# Designing a nanobody against a cyanobacterial KR domain

The target, a KR domain-containing protein from Cyanophyceae: MNYDIKDKTILVTGANRGIGKAIVESFIEHGATKVYAAVRQLNSVSSLVEQYGSRVVPIQVDLANPQSIVAAAQTAPDVQIVINNAGVFQAGTPLAENAIAALEFQMKINVYGLIYMAGAFAPVLKANGGGVFAQINSVASLKGFPDSATYCASKAGAMRFC

The starting nanobody, our binder: QVQLVESGGGLAKPGGSLRLSCVATGTISKIDAMGWYRQAPGKDRELVAEIDSKGKIRYADSVKGRFTISRDDAKNAVYLQMSDLKSEDTAVYYCNIYTRYRDGGDLTANPYWGQGTRVTVSS

The site spans target strands carrying Lys8, Lys34, Val57 and Pro58, neighbouring loops carrying Thr33, Ser54, Arg55, Pro77 and Asp78, and helical positions including Asn43, Thr75 and Asn128. The binder meets it with CDR2, CDR3 and a broad patch of framework. Residues are numbered sequentially along each chain, not by an antibody scheme.

All structures and outcomes here are computed predictions, untested by experiment. Each trial makes two mutations in the baseline, the best binder so far.

## Trial 1

What happens with R58N in CDR2 and P111A in CDR3?

Prediction: The variant binds much more weakly, and the baseline stands. Binder Arg58 hydrogen-bonds to the backbone of target Thr33 and lies against target Arg55 despite their like charges. Binder Pro111 rests on target Val57 and Thr75. Both replacements are smaller and may fall short, though the variant has no reliable pose to confirm this.

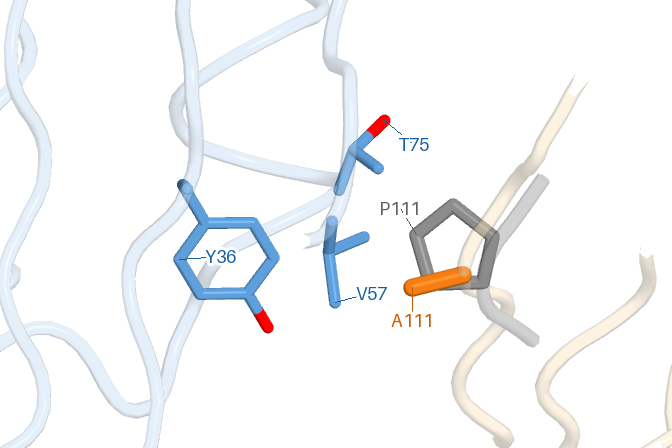
P111A near target Tyr36, Val57 and Thr75, with the old side chain gray, the new one orange and target residues blue. Only one of the repeated predictions is pictured each time, with dashes for its possible hydrogen bonds; the discussion ignores those that don't recur across predictions.

## Trial 2

How do Y98W and D106Y, both in CDR3, change things?

Prediction: Binding is far weaker, so neither is kept. Binder Tyr98 hydrogen-bonds to target Lys34 and covers target Val57, while binder Asp106 hydrogen-bonds to target Asn43. Tryptophan lacks tyrosine's hydroxyl, and both new residues add bulk. Either could disturb the fit, but their placement is uncertain.

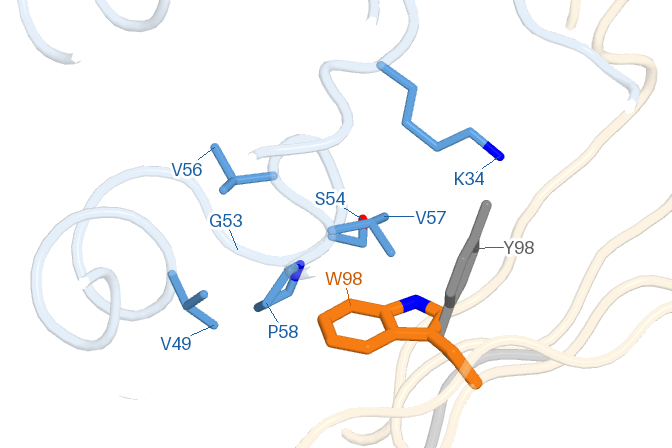
Y98W near target Lys34, Ser54, Val57 and Pro58.

## Trial 3

What if R58Y is paired with R100L in CDR3?

Prediction: The effect is strongly negative, and the baseline stays. Leucine might seem suited to target Val49, which binder Arg100 touches, and tyrosine at binder position 58 removes the like charge beside target Arg55. Yet no dependable pose emerges, perhaps because the bond to target Thr33 needs arginine's reach.

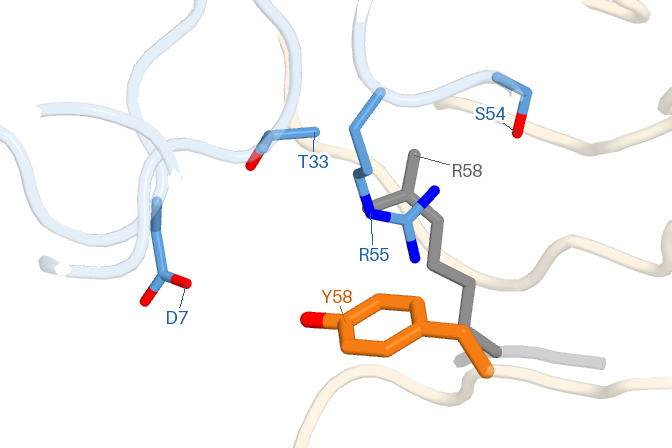
R58Y near target Asp7, Thr33, Ser54 and Arg55.

## Trial 4

What follows from D106S and L107N in CDR3?

Prediction: The pair diminishes binding and is dropped. Binder Asp106 bonds to target Asn43, and binder Leu107 lies against target Ser46 and Val49. Serine is shorter, and asparagine is a polar partner for a valine, so this edge may loosen. The new contacts cannot be read with confidence.

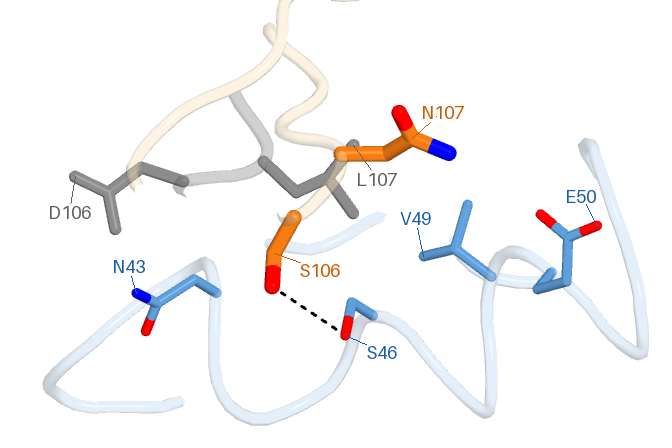
L107N and D106S near target Asn43, Ser46, Val49 and Glu50.

## Trial 5

How does R58Y fare alongside D32N in CDR1?

Prediction: This variant binds far worse, leaving the baseline unchanged. Binder Asp32 has no consistent target contact, so suspicion falls on losing Arg58 and its bond to target Thr33. That remains an inference, since the pose is unresolved and R58Y is never tried alone.

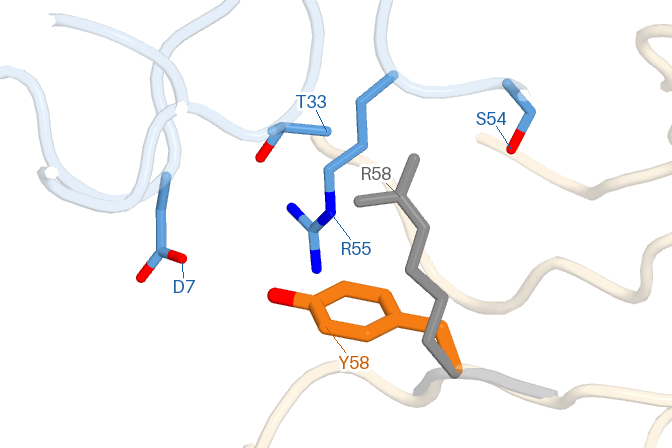
R58Y, laid onto the baseline pose, near target Asp7, Thr33, Ser54 and Arg55.

## Trial 6

What does glutamine do at two positions, R58Q and Y98Q?

Prediction: Binding weakens greatly, and both are set aside. Glutamine can form hydrogen bonds, but it has neither arginine's length for reaching target Thr33 nor tyrosine's ring for covering target Val57. With no trustworthy pose, we can only infer that polarity is not enough.

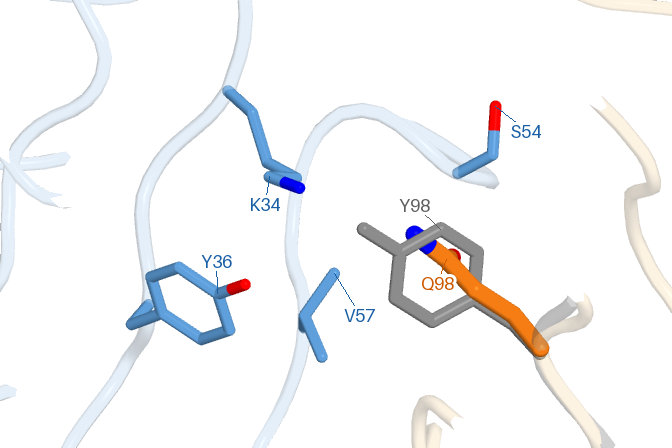
Y98Q, laid onto the baseline pose, near target Lys34, Tyr36, Ser54 and Val57.

## Trial 7

Where do Y98K and R102Y in CDR3 take us?

Prediction: They diminish binding sharply and are not retained. Binder Arg102 forms a salt bridge with target Glu50, which neutral tyrosine cannot make. Lysine at binder position 98 could also repel target Lys34, although the model cannot place this variant securely.

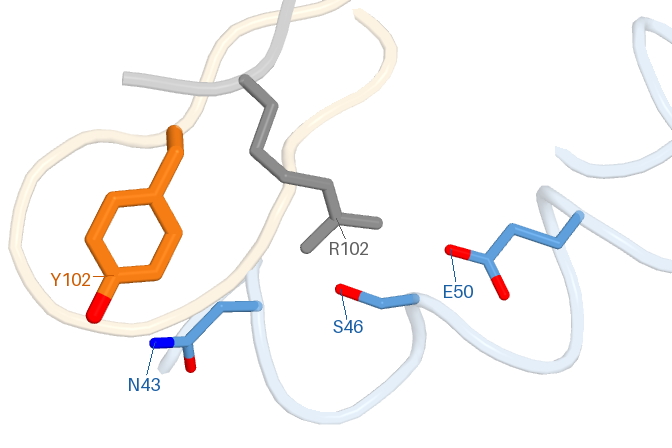
R102Y, laid onto the baseline pose, near target Asn43, Ser46 and Glu50.

## Trial 8

What comes of combining R58Q with Y98W?

Prediction: The variant binds much worse, so the baseline holds. Its pose is undetermined, but it replaces both binder side chains that bond to target Thr33 and Lys34. Tryptophan keeps an aromatic face for target Val57, which appears insufficient in this pairing.

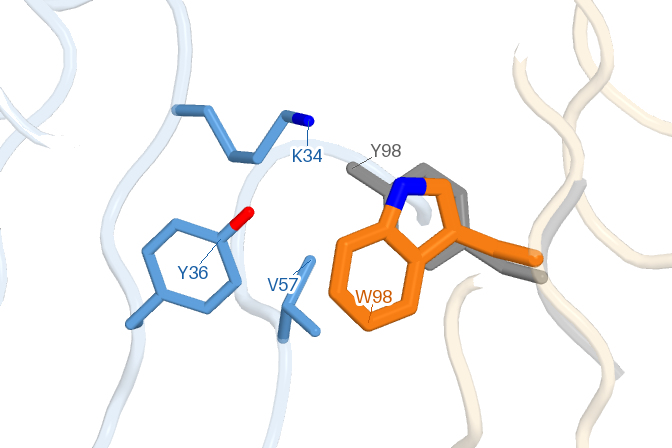
Y98W near target Lys34, Tyr36 and Val57.

## Trial 9

What is the effect of S29G and A33F in CDR1?

Prediction: The variant binds more tightly and becomes the baseline. Binder position 29 has no regular target contact before or after. Binder Ala33 only grazes target Ser54, whereas Phe33 settles against both Ser54 and Val57. The ring plausibly covers nonpolar surface that alanine cannot reach, though glycine may contribute too.

Other contacts shift. Binder Tyr98 now lies against target Pro58 and bonds to its backbone, and binder Pro111 reaches target Ile59. The binder gives up the Arg102 salt bridge to target Glu50, the Asp106 bond to target Asn43 and the Arg45 backbone bond to target Asn128.

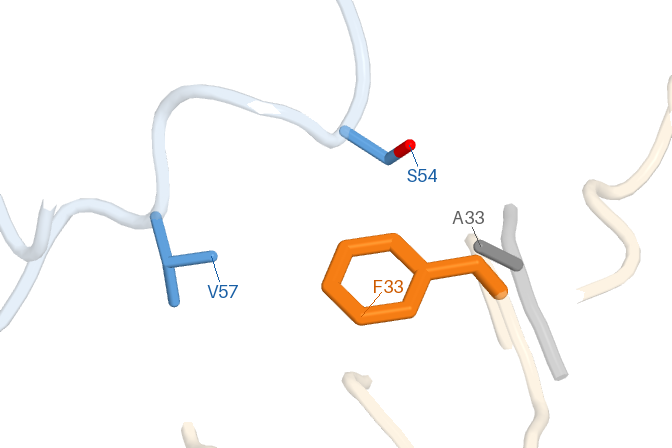
A33F near target Ser54 and Val57.

## Trial 10

How does the binder respond to Y98H and T108S in CDR3?

Prediction: Binding is much weaker, and we keep the baseline. Binder Thr108 merely brushes target Leu42, so Tyr98 seems the greater loss. Histidine's shorter ring may be unable to cover target Val57 while bonding to the backbone of target Pro58, but no clear pose shows this.

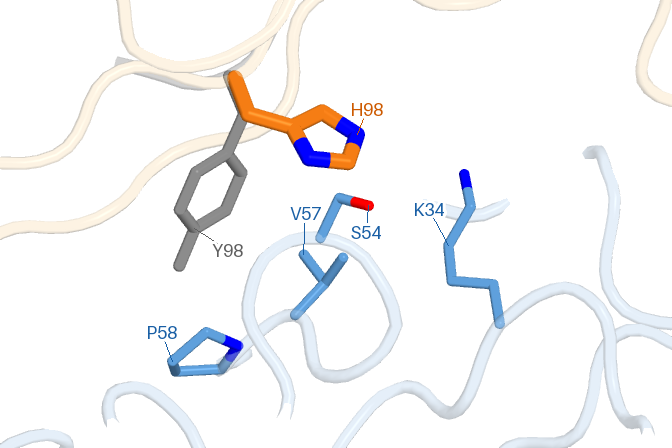
Y98H near target Lys34, Ser54, Val57 and Pro58.

## Trial 11

What about Y101W and T108N in CDR3?

Prediction: The pair boosts binding and is carried forward as the baseline. Neither tyrosine nor tryptophan at binder position 101 holds a steady target contact, and Asn108 skims target Leu42 just as threonine does. The contacts do not explain the gain, and neither mutation can be credited alone.

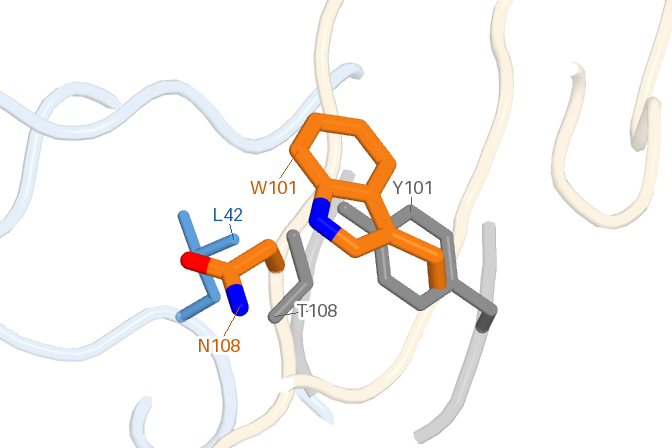
T108N and Y101W, with target Leu42.

## Trial 12

What results from F33A in CDR1 with N110Y in CDR3?

Prediction: The effect is large and negative, so both are discarded. Binder Tyr110 bonds to and leans on target Thr75, which Asn110 scarcely reaches. However, binder Ala33 leaves target Val57 and only grazes target Ser54.

Binder Tyr98 also loses its bond to target Pro58, and Pro111 trades target Ile59 for Val57, while binder Ala109 meets target Pro58. This partly reverses trial 9, suggesting that Phe33 supports that arrangement, though N110Y may share the blame.

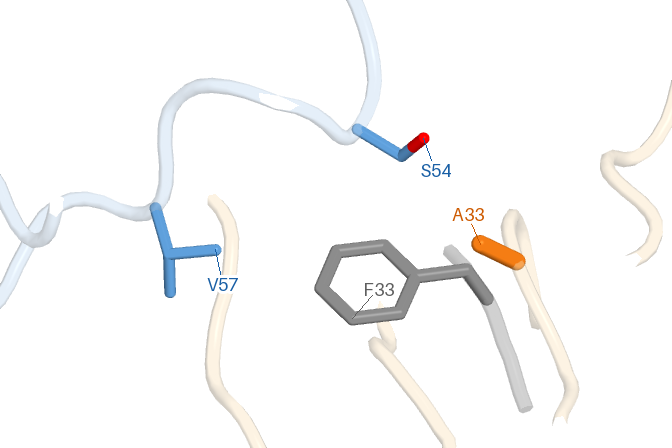
F33A near target Ser54 and Val57.

## Trial 13

What do R58D in CDR2 and A109M in CDR3 bring?

Prediction: The variant binds far more weakly and is not adopted. Aspartate could in principle attract target Arg55, but it may be too short to replace arginine's contacts. Methionine adds bulk where binder Ala109 just meets target Leu42. Without a credible pose, the two effects stay entangled.

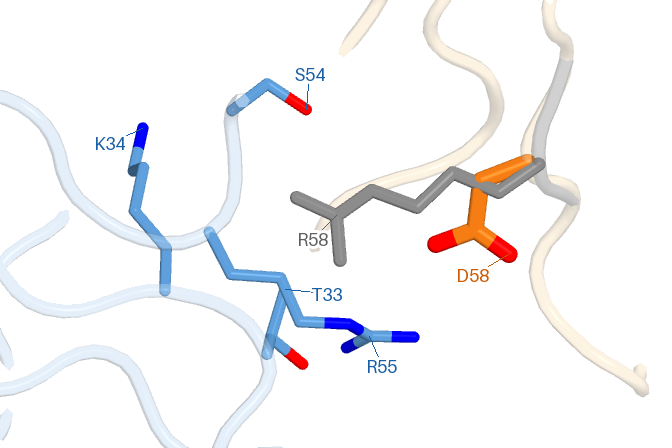
R58D, laid onto the baseline pose, near target Thr33, Lys34, Ser54 and Arg55.

## Trial 14

How do R58H and Y98L compare with the baseline?

Prediction: Binding is much worse, and the baseline remains. Leucine could cover target Val57, but its side chain cannot bond to the backbone of target Pro58. Histidine may not reach target Thr33. These are inferences, since the binder finds no well-defined position.

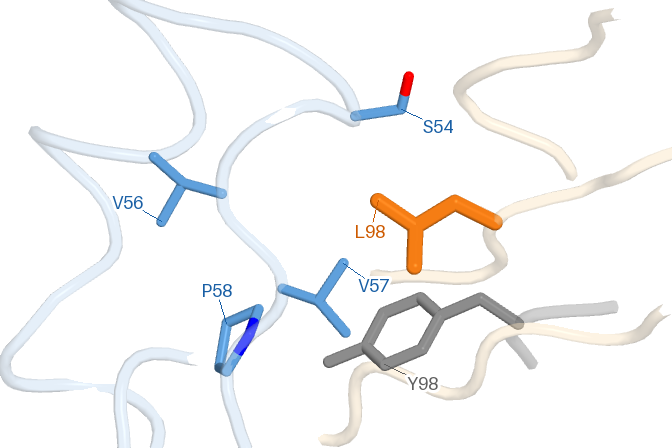
Y98L near target Ser54, Val56, Val57 and Pro58.

## Trial 15

What changes with N110T and P111V in CDR3?

Prediction: The variant binds more weakly, so neither mutation stays. Binder Thr110 lacks asparagine's light touch on target Thr75, and binder Val111 keeps Thr75 but loses target Ile59. Although binder Arg100 gains target Val49, Phe33 leaves target Val57 and Tyr98 loses its bond to target Pro58. Proline's rigid ring may help hold these contacts in register.

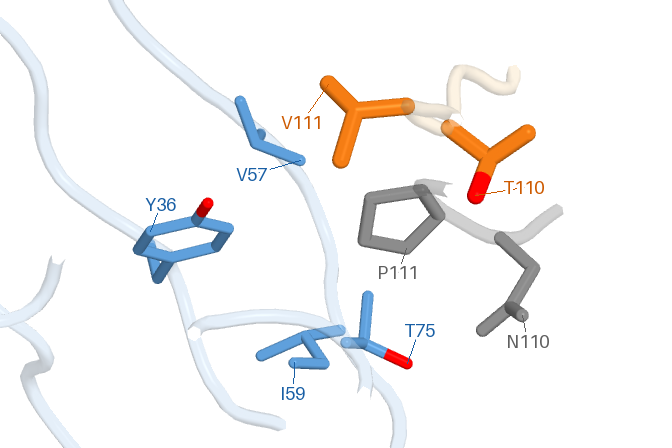
P111V and N110T near target Tyr36, Val57, Ile59 and Thr75.

## Trial 16

How do Y98S and L107V in CDR3 play out?

Prediction: The effect is strongly negative, and the baseline is retained. Serine keeps a hydroxyl but lacks the ring that covers target Val57 and carries that hydroxyl to target Pro58. Valine shortens binder Leu107, which now rests against target Asn43. Both may leave gaps, though the pose is too uncertain to tell.

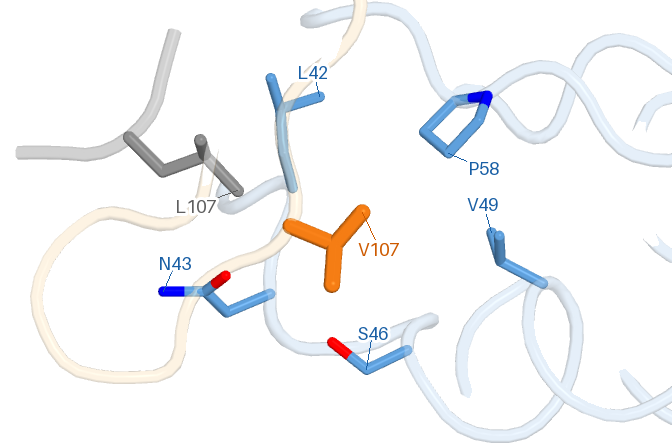
L107V, laid onto the baseline pose, near target Leu42, Asn43, Ser46, Val49 and Pro58.

## What this target wants

The best design comes from trial 11 and carries S29G, A33F, Y101W and T108N: QVQLVESGGGLAKPGGSLRLSCVATGTIGKIDFMGWYRQAPGKDRELVAEIDSKGKIRYADSVKGRFTISRDDAKNAVYLQMSDLKSEDTAVYYCNIYTRWRDGGDLNANPYWGQGTRVTVSS

It is predicted to bind far better than the starting nanobody, with moderate confidence in the modelled interface.

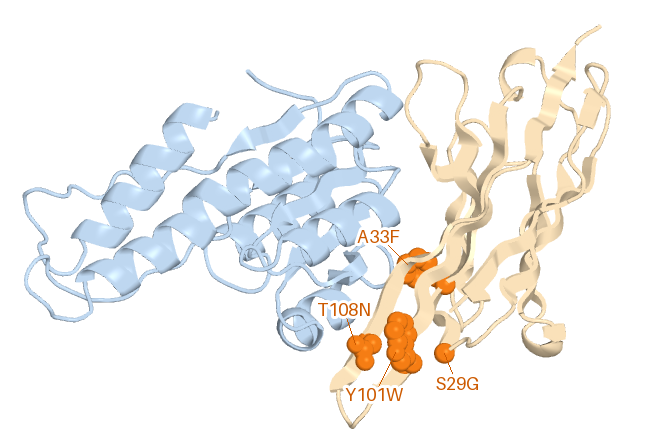
The whole final complex, with the target pale blue, the binder pale orange and side chains that differ from the start as orange spheres.

The predictions favor close coverage of the target strand from Val57 to Ile59. In the binder, that means a large ring at position 33 against target Ser54 and Val57, tyrosine at 98 for both packing and a bond to the backbone of target Pro58, and proline at 111 against target Ile59 and Thr75. They also favor binder Arg58 reaching the backbone of target Thr33, and leucine at binder position 107 beside target Asn43.

The framework, never mutated here, supplies much of the remaining interface. Binder Tyr37 bonds to target Lys34, Gln39 to target Ala127 and Asn128, and Asp44 to target Lys8 and Gln80. Binder Arg45 and Trp113 cover target Pro77 and Asp78, and binder Leu47 meets target Thr33. In CDR2, binder Glu50 bonds to target Ser54.

Above all, the predictions argue against replacing binder Arg58 or Tyr98, even to relieve a like charge or enlarge a ring. Every variant that does so is predicted to bind much worse, although each carries a second mutation. Both predicted gains instead come from changing positions that had little or no contact with the target.